Substitutions in a minibinder against a Bacteroidota DUF1569 domain-containing protein

Target, the DUF1569 domain-containing protein: MSQKSETEKVGSKEFFTPKALSVYTKRINRLTPHSERQWGTMEADQMLHHLNLACGSSLGYFNLADESTFLTRTIFKWLLIDILPQMPKGLKMPVGFKIPLNRHFDFEQEKNILLEIIATATSSKSTSSWTAHVGFGHLSNSQWAKLLSKHIDYHLKQFGV

Starting design, an 82-residue minibinder: MTEEQRYILRLFLEVARARNGPPSPKEKKALEKYFLAMFDDDDDYDDEEVKKHVTFNPNPPNASSEIAKAFAREYSSDDDDQ

Here is the predicted structure of the unmutated complex.
Amino acid sequence: MSQKSETEKVGSKEFFTPKALSVYTKRINRLTPHSERQWGTMEADQMLHHLNLACGSSLGYFNLADESTFLTRTIFKWLLIDILPQMPKGLKMPVGFKIPLNRHFDFEQEKNILLEIIATATSSKSTSSWTAHVGFGHLSNSQWAKLLSKHIDYHLKQFGV
Amino acid sequence: MTEEQRYILRLFLEVARARNGPPSPKEKKALEKYFLAMFDDDDDYDDEEVKKHVTFNPNPPNASSEIAKAFAREYSSDDDDQ
């Protein structure tokens, strides 16, 4: 039962609880600068920065150029957020969240920022200030919990944690 | 296309059908093309292209000094360029 012993998931119903922060903290603390990606092209520091951008934007730290279309705001949103249990591999990133492969970041600094962002996002106070998603537009609190839990889980799994 | 992607395409078409009714053959081809484009990451972007899509919000919520400071350093406009 190796996957269960080391990979506890946060479901969307648990996202706004202290347990979510505890689970994410344990998983994130297993990352090292040399953690190897299971798929995709990013290194661990780049993945951490990507999550800081995406989760930080949901909390309002950035102004994003809109990249949404009718299909991303409707059919694809419902599929990804409401139907699929996890994000599919190889999904195209919004331009604003892309990390050019020649960029590198201080791993420990990015990790500490991510832990602070997740603490903010999982707190009950985050529910009053969500920004529109760059691809999906307006999301409810429940939809943000579904999206954020899937997105964080996707990239942690991407690096074996 | 992977087996996972084929499965997800079937779900995507079922969501489209449930929401908008059975698509015509032309509509189905357009939906399939759109779906494949969501997994086609051929676009080549550099730092300047990405920066056009992201800027730091000068009035961040819950202005945590470390988060806000880190993001301001990374994504703010350079004052020397103004």

The site had three main parts. Binder helices 1 and 2 covered a hydrophobic target patch that included L71, I75, F76, W78 and L79. A long binder loop, helix 3 and a short strand ran past target K92 and K98 and along target F62 to L64. Binder helix 4 lay against target H49, Y61, I113 and I117.

All structures and changes in binding were computed, not measured. Each trial modified the best design so far, the incumbent, and was compared with it.

Trial 1. After D43W, the binder likely bound as before. This loop position exchanged a salt bridge with target K92 for packing against target T41, M93 and L101. The new nonpolar contact may have roughly offset the lost charge pair, and the substitution was not kept.

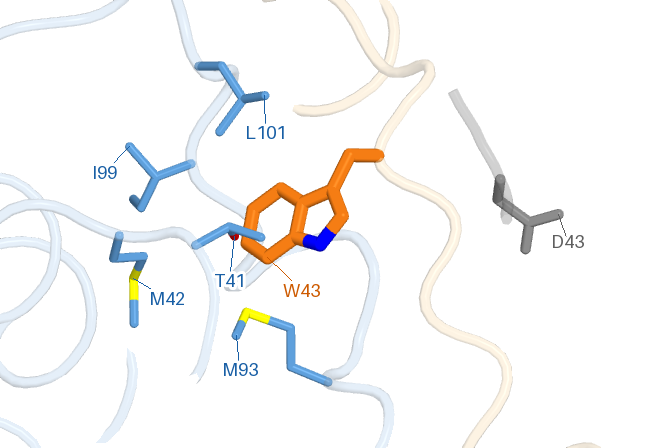
D43W near target T41, M93 and L101, with the old binder laid onto the new pose, the old side chain in gray, the new one in orange and target residues in blue. Throughout, dashed lines are the polar contacts of just the one model drawn; the text goes by what most predictions agree on, which may be fewer bonds.

Trial 2. With D41E, predicted binding held steady. Neither aspartate nor glutamate made a stable target contact from this loop position, so lengthening the side chain at constant charge apparently mattered little. The starting design remained the incumbent.

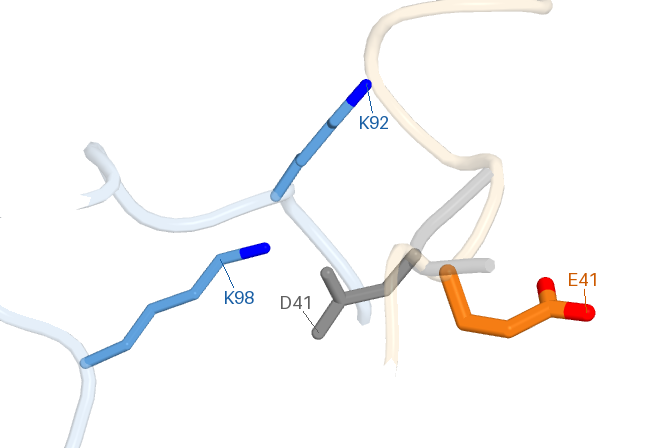
D41E, shown with target K92 and K98.

Trial 3. The computed effect of F12L with Y75F on binding was neutral. In helix 1, leucine met the same target residues as phenylalanine: I75, F76 and L79. In helix 4, removing the tyrosine hydroxyl cost the hydrogen bond and packing with target H49, but the ring stayed against target L53 and F62. Preserved hydrophobic contact may have sufficed at both positions. Neither substitution was retained.

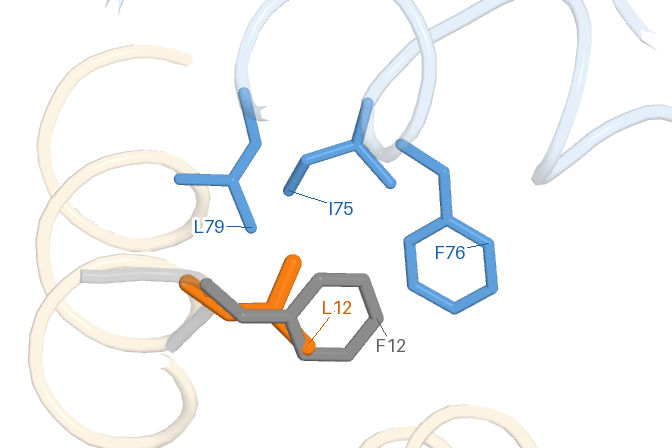
F12L beside target I75, F76 and L79.

Trial 4. Versus the incumbent, the variant with L11I and S64A was predicted to be an equally good binder. Isoleucine in helix 1 rested on target L79 as leucine had, while loop position 64 had no consistent partner before or after. The interface changed little, and the pair was set aside.

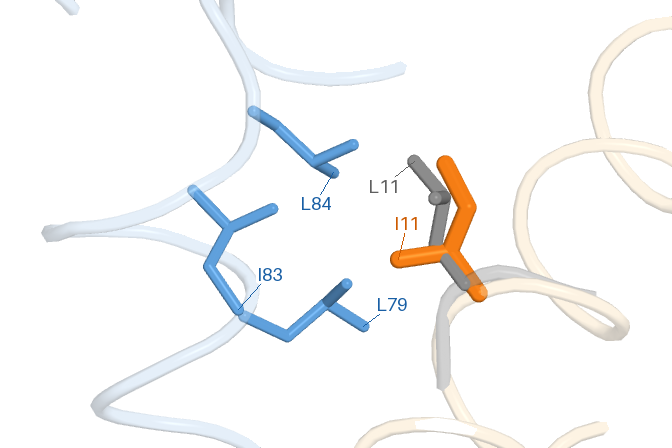
L11I near target L79, I83 and L84.

Trial 5. After L11M, the binder was expected to bind about as before. The flexible methionine moved this helix 1 contact from target L79 to target L84. One leucine partner replaced another, plausibly an even trade, and the incumbent stood.

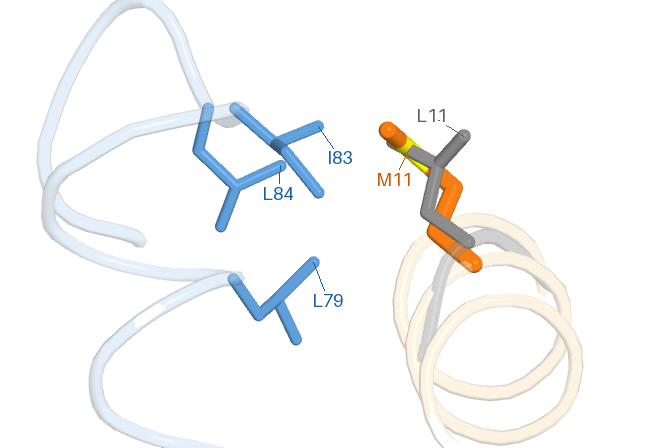
L11M with target L79, I83 and L84.

Trial 6. With N62H, modelled binding stayed level with the incumbent. The loop asparagine had only grazed target Y61, whereas histidine packed against target L59 and T120 and hydrogen-bonded to Y61 through its backbone. The contacts did not explain why this brought no gain. The substitution was not adopted.

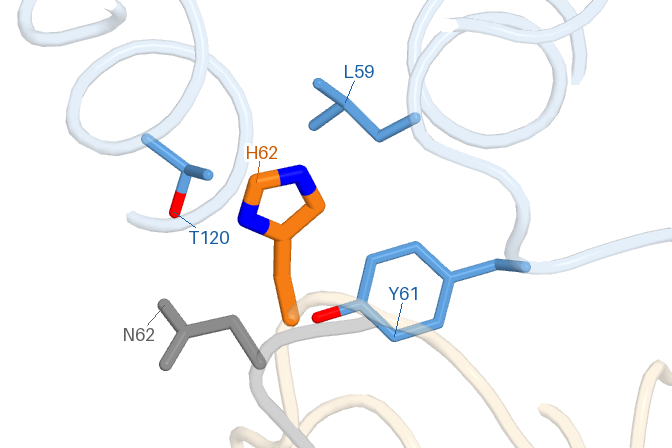
N62H among target L59, Y61 and T120.

Trial 7. The predicted effect of F12Q with D47L was strongly unfavorable. Binder F12 had covered target I75, F76 and L79, and binder D47, in helix 3, had formed a salt bridge with target R103. The variant could not be placed reliably on the target and was discarded. A polar glutamine facing a hydrophobic patch was a plausible cause, although the two substitutions were not separated.

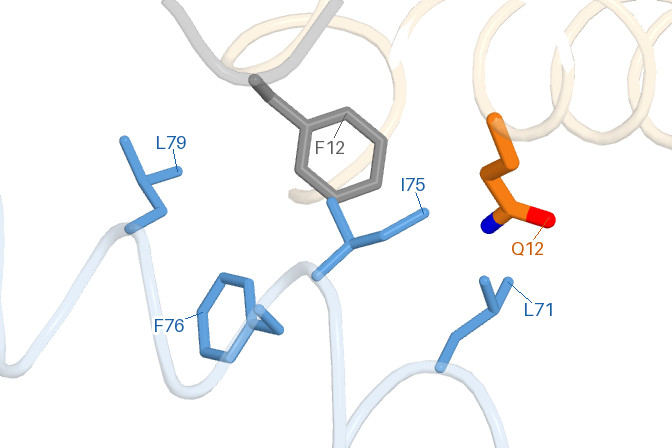
F12Q near target L71, I75, F76 and L79, with the variant laid onto the earlier design's pose.

Trial 8. Versus the incumbent, the variant with P58I and I67H was predicted to be a much weaker binder. In helix 4, I67 had contacted target Y61, E116 and I117; histidine kept only E116. Loop position 58 lost a marginal contact with target N63. The polar imidazole may have suited this largely nonpolar surface poorly, though removing proline could also have loosened the loop. Both were dropped.

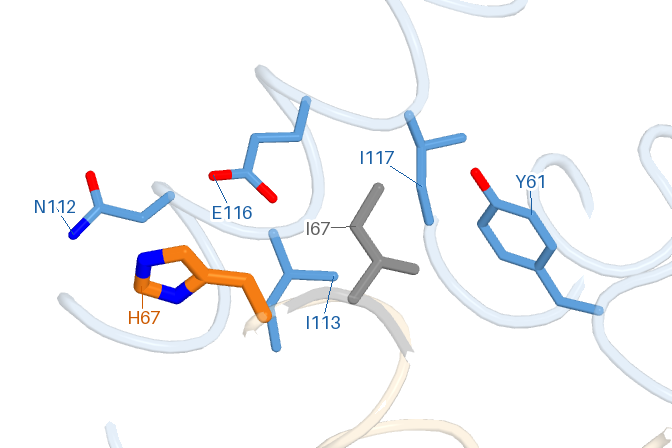
I67H with target Y61, I113, E116 and I117.

Trial 9. After F56Q and N57L, the binder was expected to bind far more loosely. Strand residue F56 had only brushed the target, but the adjoining loop residue N57 had hydrogen-bonded to the backbone of target G60 and Y61. The variant had no dependable modelled position and was rejected. Leucine lacks a hydrogen-bonding side chain, which may have cost an anchor, although F56Q could have contributed.

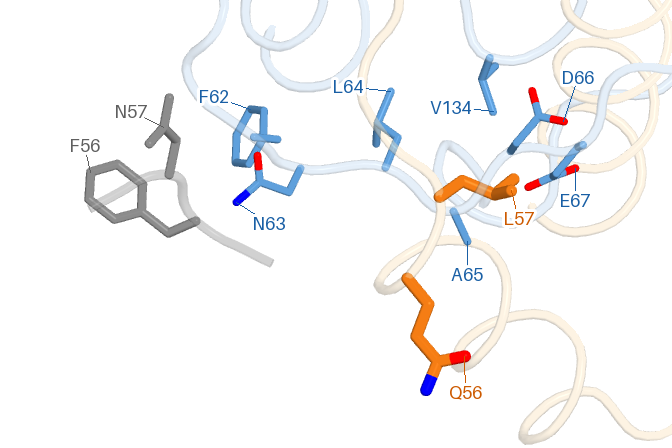
N57L and F56Q near target F62 to E67, with the variant laid onto the earlier design's pose.

Trial 10. With V50I, predicted binding improved over the incumbent. Valine in helix 3 had scarcely reached target V95, G96, K98 and P100, whereas isoleucine packed against K98 and P100. The extra carbon probably closed a gap to the proline ring and the aliphatic part of the lysine while preserving a branched shape. The V50I design became the incumbent.

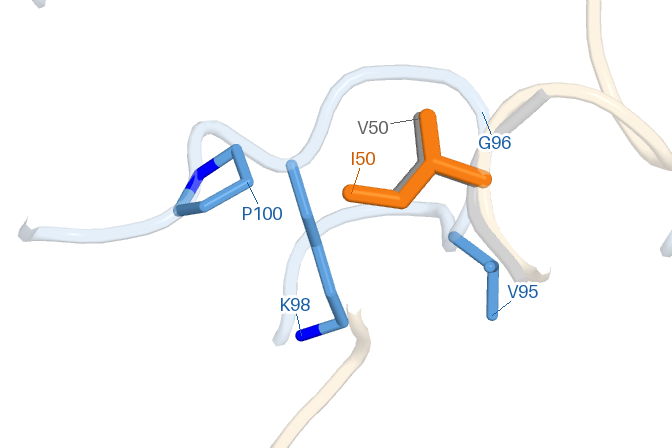
V50I beside target V95, G96, K98 and P100.

Trial 11. The computed effect of D47N with Y75R was unfavorable. The neutral asparagine lost the salt bridge to target R103. Arginine found no steady partner, giving up the tyrosine's hydrogen bond to target H49 and its packing with target H49, L53 and F62. Since phenylalanine had been tolerated here in trial 3, the ring may have mattered more than the hydroxyl, but the share due to D47N was unknown. Neither was kept.

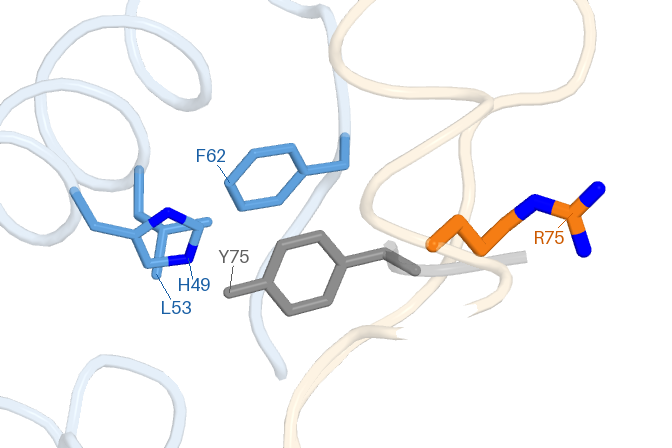
Y75R with target H49, L53 and F62.

Trial 12. Versus the incumbent, the V54W variant was predicted to be the weaker binder. Valine in the strand had fitted against target F62, L64 and G96. Tryptophan kept F62 and L64, reached target L53 and hydrogen-bonded to the G96 backbone, but binder N57 lost its packing with target Y61 and F62. The bulky ring may have disturbed the neighbouring segment, and valine stayed.

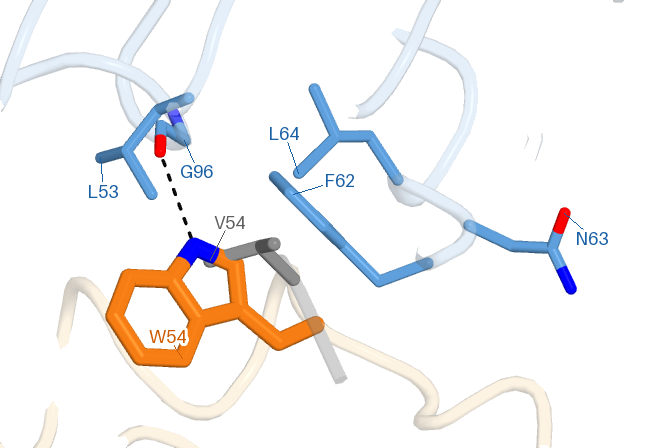
V54W among target L53, F62, L64 and G96.

Trial 13. After F39L, the binder was expected to bind as before. The loop phenylalanine had lain on target P88, G90 and L91, while leucine only skimmed that stretch. Binder A37 and D40 gained backbone hydrogen bonds to target K92 and G90, respectively, which may have compensated. The incumbent was unchanged.

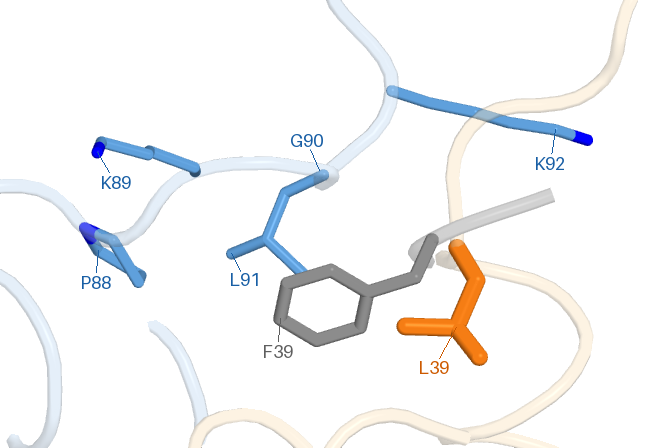
F39L alongside target P88 to K92.

Trial 14. With F12Y and P61L, predicted binding held steady. Tyrosine preserved the incumbent's helix 1 contacts with target I75 and L79, consistent with this position accepting side chains with ample nonpolar surface. Binder loop position 61 shifted from target G60 and Y61 to target S128 and S129. The pair was not carried forward.

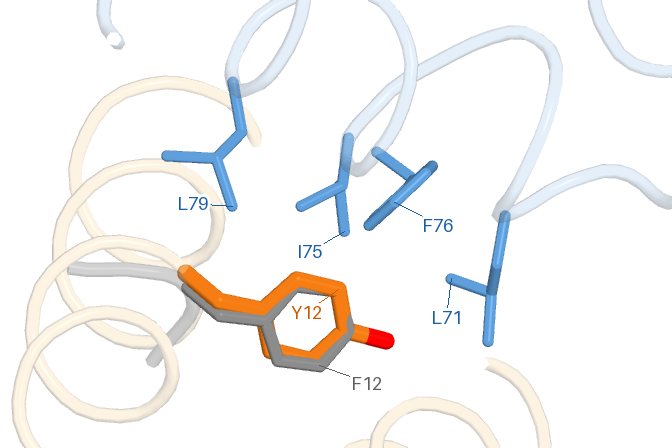
F12Y near target L71, I75, F76 and L79.

Trial 15. The modelled effect of F39L with N57F was strongly unfavorable. F39L alone had been neutral in trial 13, which pointed to N57F. Phenylalanine touched target G60, F62 and N63 but lost the hydrogen bonds to the backbone of target G60 and Y61. In line with trial 9, hydrophobic bulk appeared unable to replace the asparagine's polar anchoring. The variant was discarded.

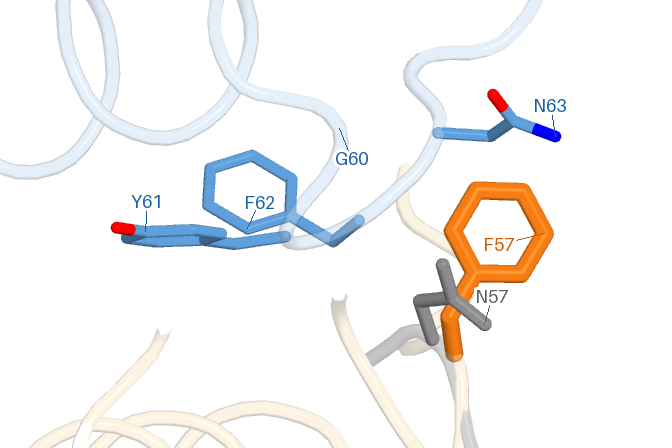
N57F with target G60, Y61, F62 and N63.

Trial 16. Versus the incumbent, the variant with I8M and L31V was computed to be the weaker binder. Methionine in helix 1 kept the isoleucine's contacts with target L84 and P88, but valine in helix 2 no longer reached target L71. The shorter side chain at position 31 was the more evident explanation, although it was not tested alone. Both were rejected.

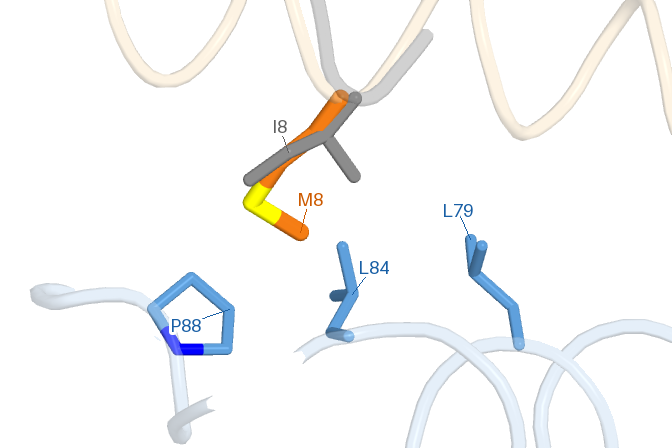
I8M beside target L79, L84 and P88.

Trial 17. After D44Y and I67V, the binder was predicted to bind more tightly. Loop residue D44 had lacked a stable partner; tyrosine hydrogen-bonded to target Q46 and the target T41 backbone and packed against target Q46, I99 and L101. In helix 4, valine retained target Y61, E116 and I117 and added I113. The tyrosine's ring and hydroxyl plausibly suited a mixed polar and nonpolar surface, but neither substitution was isolated. Both entered the incumbent, despite loss of the salt bridge between binder D47 and target R103.

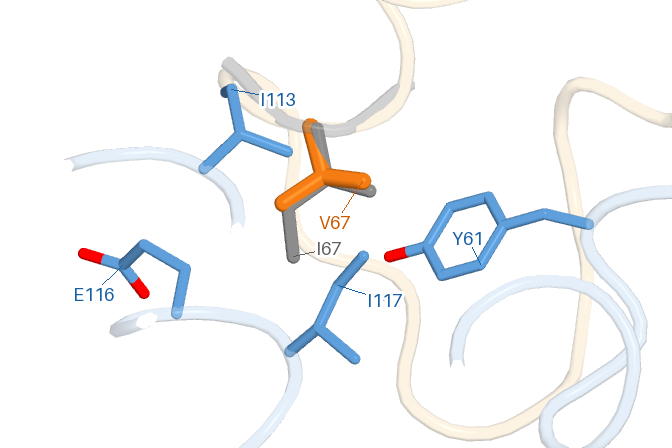
I67V with target Y61, I113, E116 and I117.

Trial 18. With V15I and P60A, predicted binding improved over the incumbent. In helix 1, isoleucine kept the valine's contacts with target I75 and W78 and extended to target L79 and I83. Alanine in the loop kept target Y61 but not G60, while nearby binder N57 gained packing with target F62 and N63. Fuller coverage of the hydrophobic patch, a resettled loop, or both may have been responsible. Both substitutions were retained.

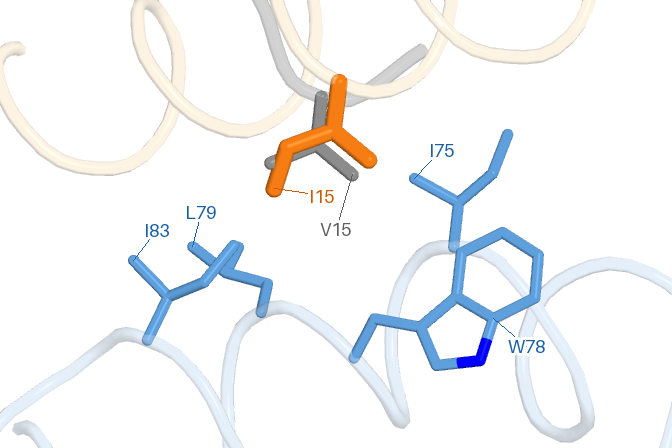
V15I among target I75, W78, L79 and I83.

The best design overall came from trial 18 and carried V15I, D44Y, V50I, P60A and I67V. It was predicted to bind far better than the starting design, with a confidently modelled interface.

Final design: MTEEQRYILRLFLEIARARNGPPSPKEKKALEKYFLAMFDDDDYYDDEEIKKHVTFNPNAPNASSEVAKAFAREYSSDDDDQ

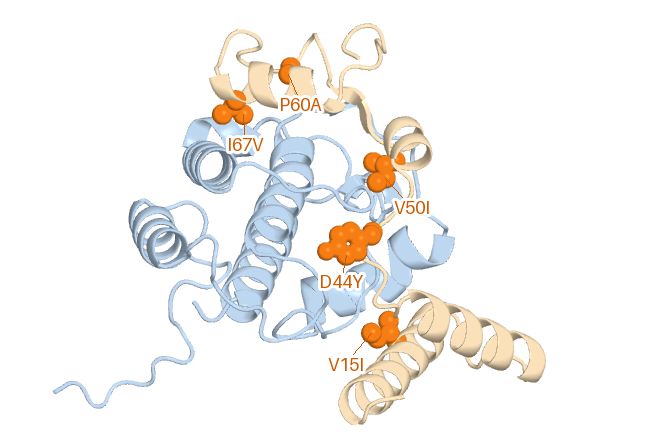
The whole final complex, with the target in pale blue, the binder in pale orange and the side chains that differ from the start as orange spheres.

For this target, the predictions favored broad hydrophobic coverage of the patch from target L71 to P88, supplied by binder I8, L11, F12, I15 and L31. Position 11 tolerated isoleucine or methionine, and position 12 leucine or tyrosine. On binder helix 4, they favored a branched aliphatic residue at 67 and an aromatic ring at 75, alongside the unvaried F71, against the surface around target Y61, F62 and I117.

Between these regions, the favored binder had tyrosine at 44 against target Q46 and I99, isoleucine at 50 against target K98 and P100, a compact valine at 54, and asparagine at 57 to hydrogen-bond with the target backbone. Only V50I was shown to improve predicted binding on its own; the other gains came in pairs.

The predictions argued against tryptophan at binder position 54 and hydrophobic replacements at 57. Less certainly, because those substitutions were paired, they disfavored glutamine at 12, a shorter side chain at 31, histidine at 67 and arginine at 75. Overall, they favored side chains that reached adjacent target surface while leaving the hydrophobic core of the interface and its backbone hydrogen bonds intact.